Editing an antibody against a HicA family toxin

The target was a HicA family toxin from a type II toxin-antitoxin system of a Chloroflexota bacterium. The binding site lay mainly on its N-terminal helix and a second helix, with nearby loops and the C-terminal tail at the edges. The binder was an antibody Fv, numbered here sequentially along VH and along VL. Every structure and binding effect below came from computation, not from measurement.

Target sequence: MTLRSRYQRTLERIFARPTASDIRWAEVISLMRALDVEISEGSGSRVRFRRDTISAIVHRRHPRPVLSQPAVRTVANFFNDIGVSP

Starting design: VH: QVQLQESGPGLVKPSETLSVTCTVSGGSNSGVIIIWGWIRQPPGKGLEWIGSIDHHGFTSYNPSLKSRVTISVDTSKNQFSLKLSSVTAADTAVYYCARGPLKYDRKRRRLDPIYLQHWGQGTLVTVSS VL: DIQMTQSPSTLSASVGDSVTITCRASQSISNYLAWYQQKPGKAPKLLIYKASTLQSGVPSRFSGSGSGTEFTLTISSLQPDDFATYYCQQDYTDFLTFGQGTKLEIK

At the start, the third CDR loop of VH reached from target R4, Y7 and Q8 across to the tail. The other VH loops met the second helix and the N-terminal region, while VL gathered around target M1, T2 and R4. Each trial was compared with the working design, the best found up to that point.

Trial 1 combined VH I53V with VL D91S, and predicted affinity fell sharply. VH I53 had only grazed target L3, whereas VL D91 had hydrogen-bonded to target T2 and formed a salt bridge with R4. The variant could not be placed reliably on the target. Losing the charge pair was a plausible cause, but the edits were not separated. Neither was kept.

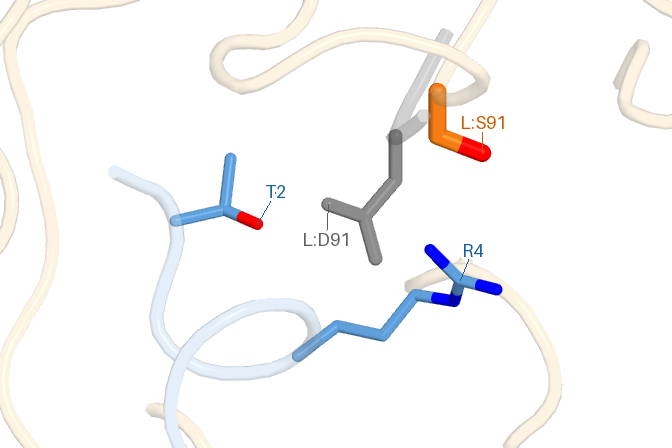
VL D91S is shown with target T2 and R4, with the old side chain gray, the new one orange and target residues blue. Each close-up shows one of several predicted models, with close polar atoms joined by dashes; the text counts only contacts that most of the models share.

In trial 2, VH H56N was predicted to be beneficial. The histidine, in the second VH loop, had hydrogen-bonded to target S30 and the backbone of A26. Asparagine preserved these bonds and added one to target Y7, against which VH D54 now also rested. The compact amide, both a donor and an acceptor, seemed better suited to bridging the two helices. The edit entered the working design.

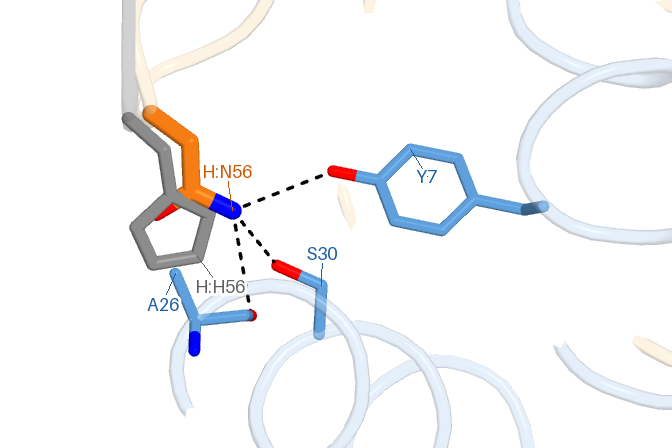
VH H56N is shown with target Y7, A26 and S30.

Trial 3, VH L111V, gave a large predicted loss. Leucine had lain against target Y7 and Q8, with a backbone hydrogen bond to Q8. No dependable model of the valine complex emerged. Valine is shorter and branches closer to the backbone, so it may have fitted this helix surface poorly. Leucine stayed.

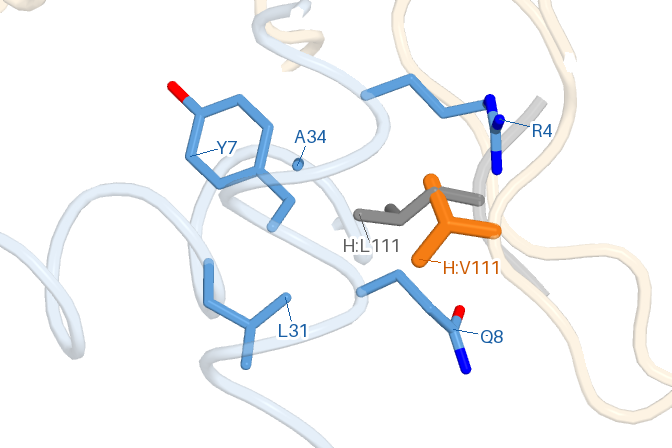
VH L111V is shown with target R4, Y7, Q8, L31 and A34.

VH H55Q, in trial 4, was computed to be strongly unfavorable. The histidine had hydrogen-bonded to target R33 at the start, but by now it only brushed S30 and R33. The glutamine variant had no convincing binding geometry, a result those faint contacts did not explain. It was discarded.

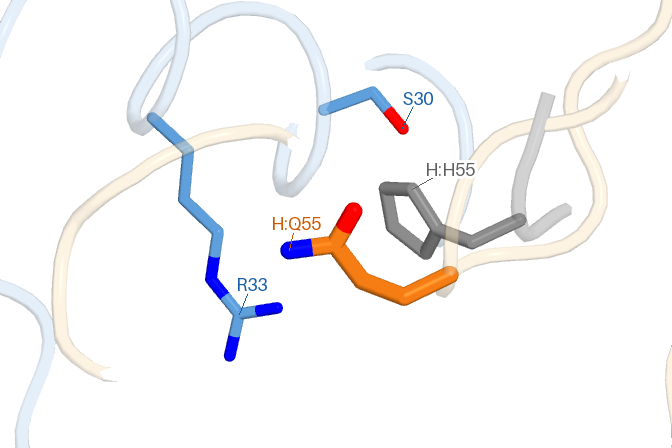
VH H55Q is shown with target S30 and R33.

With VH Y104T in trial 5, predicted affinity fell. Tyrosine had covered a hydrophobic patch of target L11, L35 and V84, with hydrogen bonds to the backbones of A34 and S85. Threonine retained only the L35 contact, and neighboring VH R106 lost its bond to the backbone of target I82. The small side chain apparently could not span the patch, and tyrosine was retained.

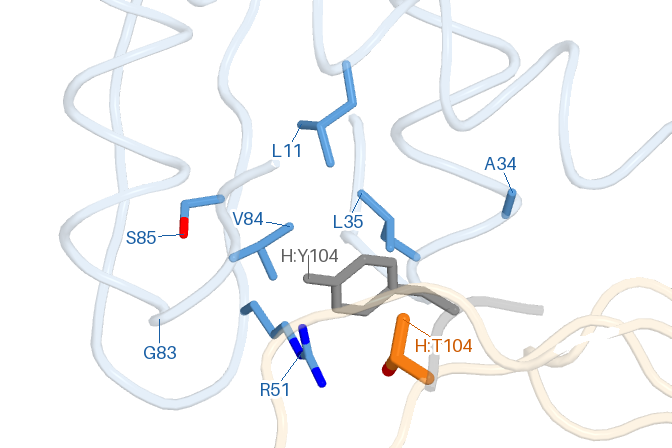
VH Y104T is shown with target L11, A34, L35, V84 and S85 among the surrounding residues.

Trial 6 paired VH Y104F with VH L111Y and was predicted to be deleterious. Phenylalanine still met target L11 and V84 and reached S85 and P86, but it gave up L35 and the tyrosine's hydrogen bonds. VH Y111 kept the leucine's contacts and added target R4. Farther away, VH N56 lost its bonds to target A26 and S30. The pair may have shifted how the binder sat, though neither edit could be blamed alone. Both were dropped.

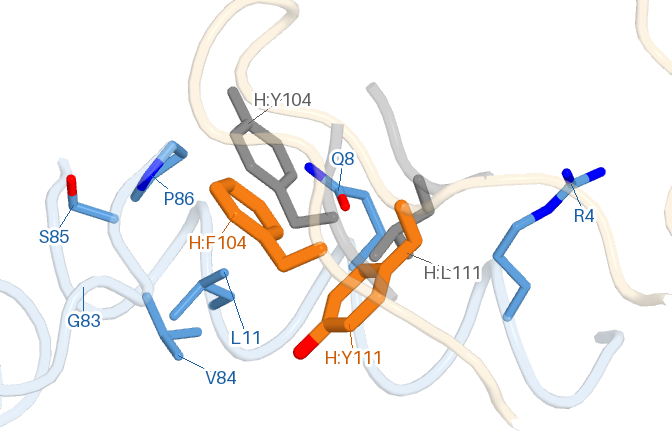
VH Y104F and VH L111Y are shown with target R4, Q8, L11, V84, S85 and P86, the old binder overlaid on the new pose.

Trial 7 introduced VH G31S and VH V32G, for a large predicted gain. These first-loop positions had only skimmed target R33 and D36. Afterward, serine lay lightly against D36 and glycine against R33 and A34, so the contacts offered little explanation. Moving the flexible glycine along by one position may have let the loop settle better against the helix end. Both edits were carried forward, with the credit belonging to the pair.

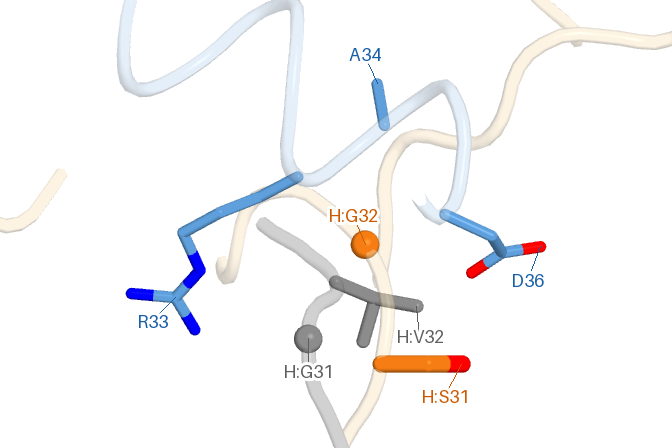
VH G31S and VH V32G are shown with target R33, A34 and D36.

The edit in trial 8, VH R109Y, was predicted to be neutral. Arginine had hydrogen-bonded to S85 in the target's tail, while tyrosine made only glancing contact with Q8, G83 and S85. That peripheral bond therefore seemed to contribute little, perhaps because water could replace it. The working design kept arginine.

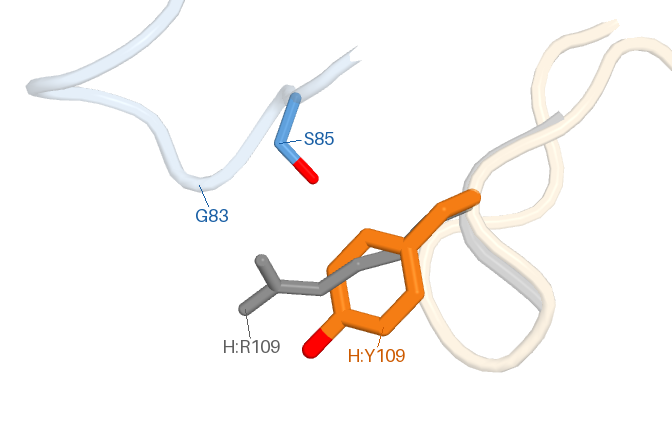
VH R109Y is shown with target G83 and S85.

Predicted affinity dropped steeply in trial 9, which joined VH Y104Q to VH R109L. The edits removed the ring over target L11, L35 and V84 and the arginine that had bonded to S85, and the resulting complex could not be modelled with confidence. Trials 5 and 8 made the lost ring the likelier cause, although leucine at VH 109 was not tested alone. The pair was set aside.

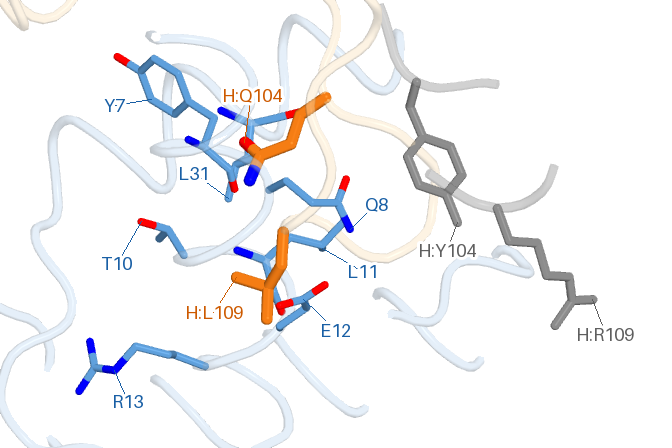
VH Y104Q and VH R109L are shown with target residues including Y7, Q8, L11 and L31, the variant overlaid on the earlier design's pose.

In trial 10, VL D91R was predicted to be very harmful. By this stage the aspartate touched target T2 and made a backbone hydrogen bond to R4. With arginine, the binder moved to a different pose, in which the new residue lay near another positive charge, target R50. Reversing the charge beside target R4 probably disfavored the original arrangement, as might the added bulk. Aspartate remained.

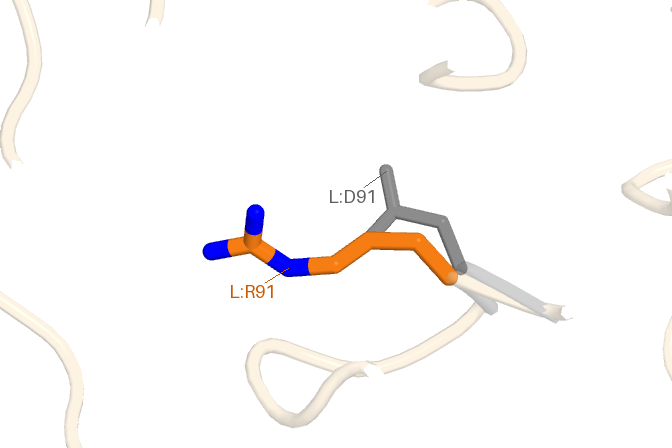
VL D91R is shown with the old binder overlaid on the new pose and no target residue near enough to draw.

Trial 11 made VH L111F and VL Y92R, and a large predicted loss followed. Phenylalanine touched more of the target than leucine had, adding R4, L31 and A34, but lacked the backbone bond to Q8. VL R92 kept the tyrosine's backbone bond to target R4 while bringing a like charge close to it. Repulsion, crowding by the ring or both could have outweighed the extra contact. Neither edit was adopted.

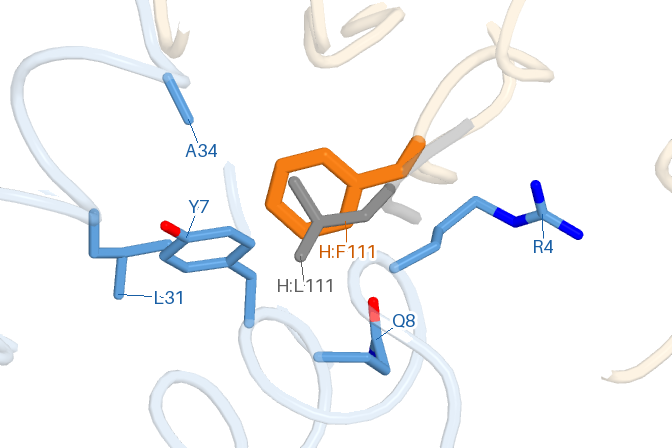
VH L111F is shown with target R4, Y7, Q8, L31 and A34.

VH R106L, the edit of trial 12, was computed to be favorable. Arginine had hydrogen-bonded to the backbones of target L35 and I82, but it had also pressed against the positively charged R51. Leucine instead nestled against target L35 and G83. Relief of repulsion, together with nonpolar contact beside the patch under VH Y104, seemed worth more than the lost bonds. This edit joined the working design.

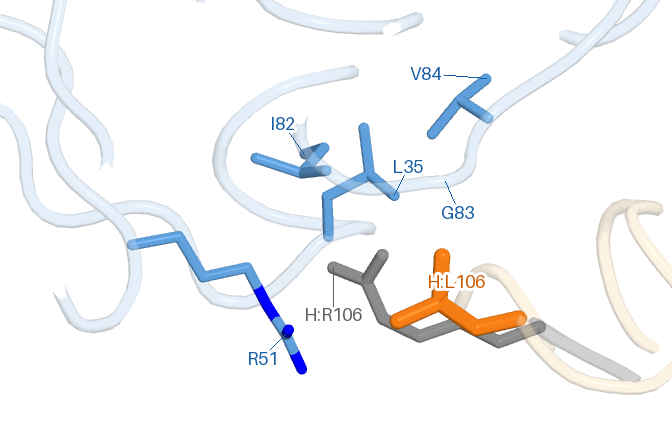
VH R106L is shown with target L35, R51, I82, G83 and V84.

Trial 13 combined VH Y104Q with VH L111R and was predicted to be severely deleterious. The binder took up a different pose. Glutamine had no stable partner on the target, and arginine lay against target T53, with a bond between their backbones, instead of against R4, Y7 and Q8. Making both of these anchors polar likely undermined the original fit, though their shares could not be separated. The working design was unchanged.

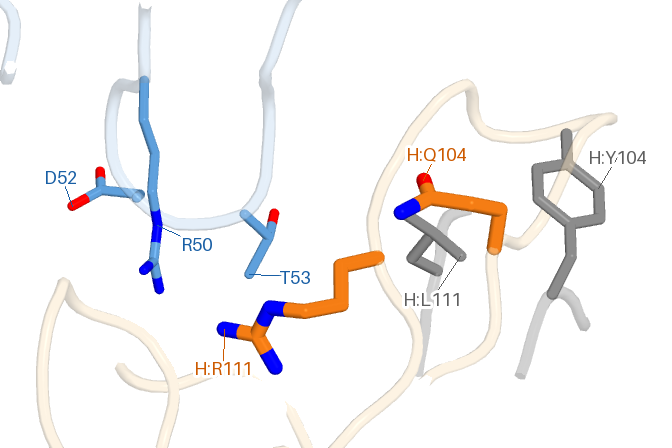
VH Y104Q and VH L111R are shown with target R50, D52 and T53, the old binder overlaid on the new pose.

For VH I33S in trial 14, the predicted loss was large. Isoleucine had sat between the helices against target Y7, S30 and A34. Serine still touched A34 and bonded to the backbone of S30, but no longer reached Y7. VH D54 and N56 also lost interactions with target Y7, and VH G32 lost a backbone bond that it now made to target R33. The isoleucine's bulk appeared to support this whole cluster, and it was kept.

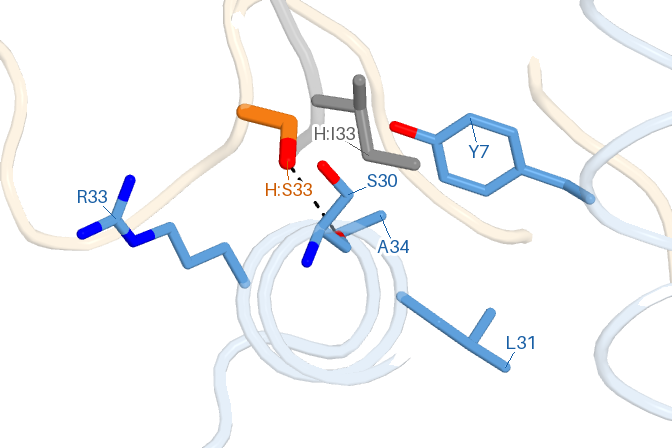
VH I33S is shown with target Y7, S30, L31, R33 and A34.

Trial 15, VL T93S, left predicted affinity essentially unchanged. Threonine had just grazed target T2, and serine was similarly loose against T2 and S5. The missing methyl group seemed unimportant at this edge of the site. The edit was not carried forward.

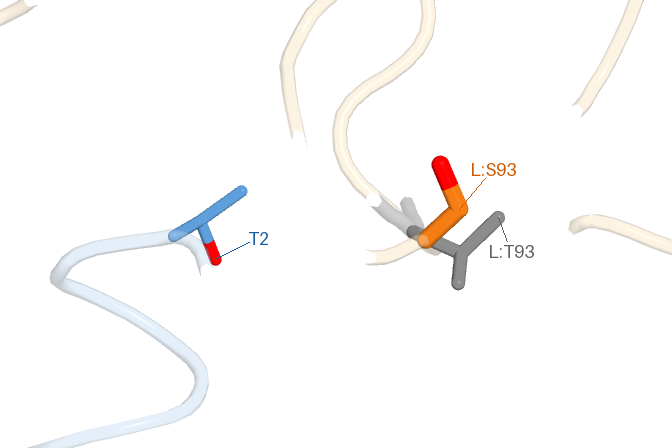
VL T93S is shown with target T2.

In trial 16, VH F58I was predicted to be harmless, though no improvement. Phenylalanine had rested against target R6, Y7 and E27. Isoleucine kept R6 and E27 and exchanged Y7 for L3, suggesting that nonpolar bulk could serve here without a ring. Phenylalanine stayed.

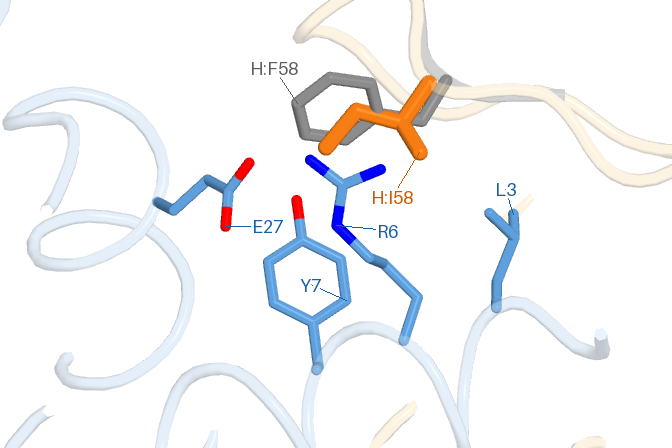
VH F58I is shown with target L3, R6, Y7 and E27.

The best design overall was the one from trial 12, carrying VH G31S, V32G, H56N and R106L. Its predicted affinity was far above that of the start, and its interface was modelled with confidence.

Final design: VH: QVQLQESGPGLVKPSETLSVTCTVSGGSNSSGIIIWGWIRQPPGKGLEWIGSIDHNGFTSYNPSLKSRVTISVDTSKNQFSLKLSSVTAADTAVYYCARGPLKYDLKRRRLDPIYLQHWGQGTLVTVSS VL: DIQMTQSPSTLSASVGDSVTITCRASQSISNYLAWYQQKPGKAPKLLIYKASTLQSGVPSRFSGSGSGTEFTLTISSLQPDDFATYYCQQDYTDFLTFGQGTKLEIK

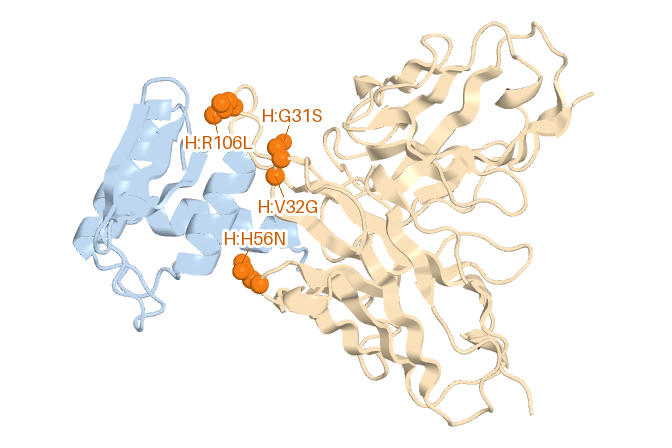
The whole final complex is shown with the target pale blue, the binder pale orange and the side chains that differ from the start as orange spheres.

For this target, the predictions favored a hydrophobic center with well-placed polar partners. Around target Y7, they favored isoleucine at VH 33, leucine at VH 111 and the amide of asparagine at VH 56, linking Y7 to A26 and S30. The patch of target L11, L35 and V84 was best covered by tyrosine at VH 104, with uncharged leucine beside it at VH 106. They also favored serine and glycine together at VH 31 and 32, histidine at VH 55, and aspartate at VL 91 near target R4. VH 58, VH 109 and VL 93 each tolerated the substitution tried there alone. The predictions argued against shrinking the hydrophobic anchors or making them polar, and against positive charge near target R4 or R51. No variant with a ring at VH 111 helped, although each carried another edit as well.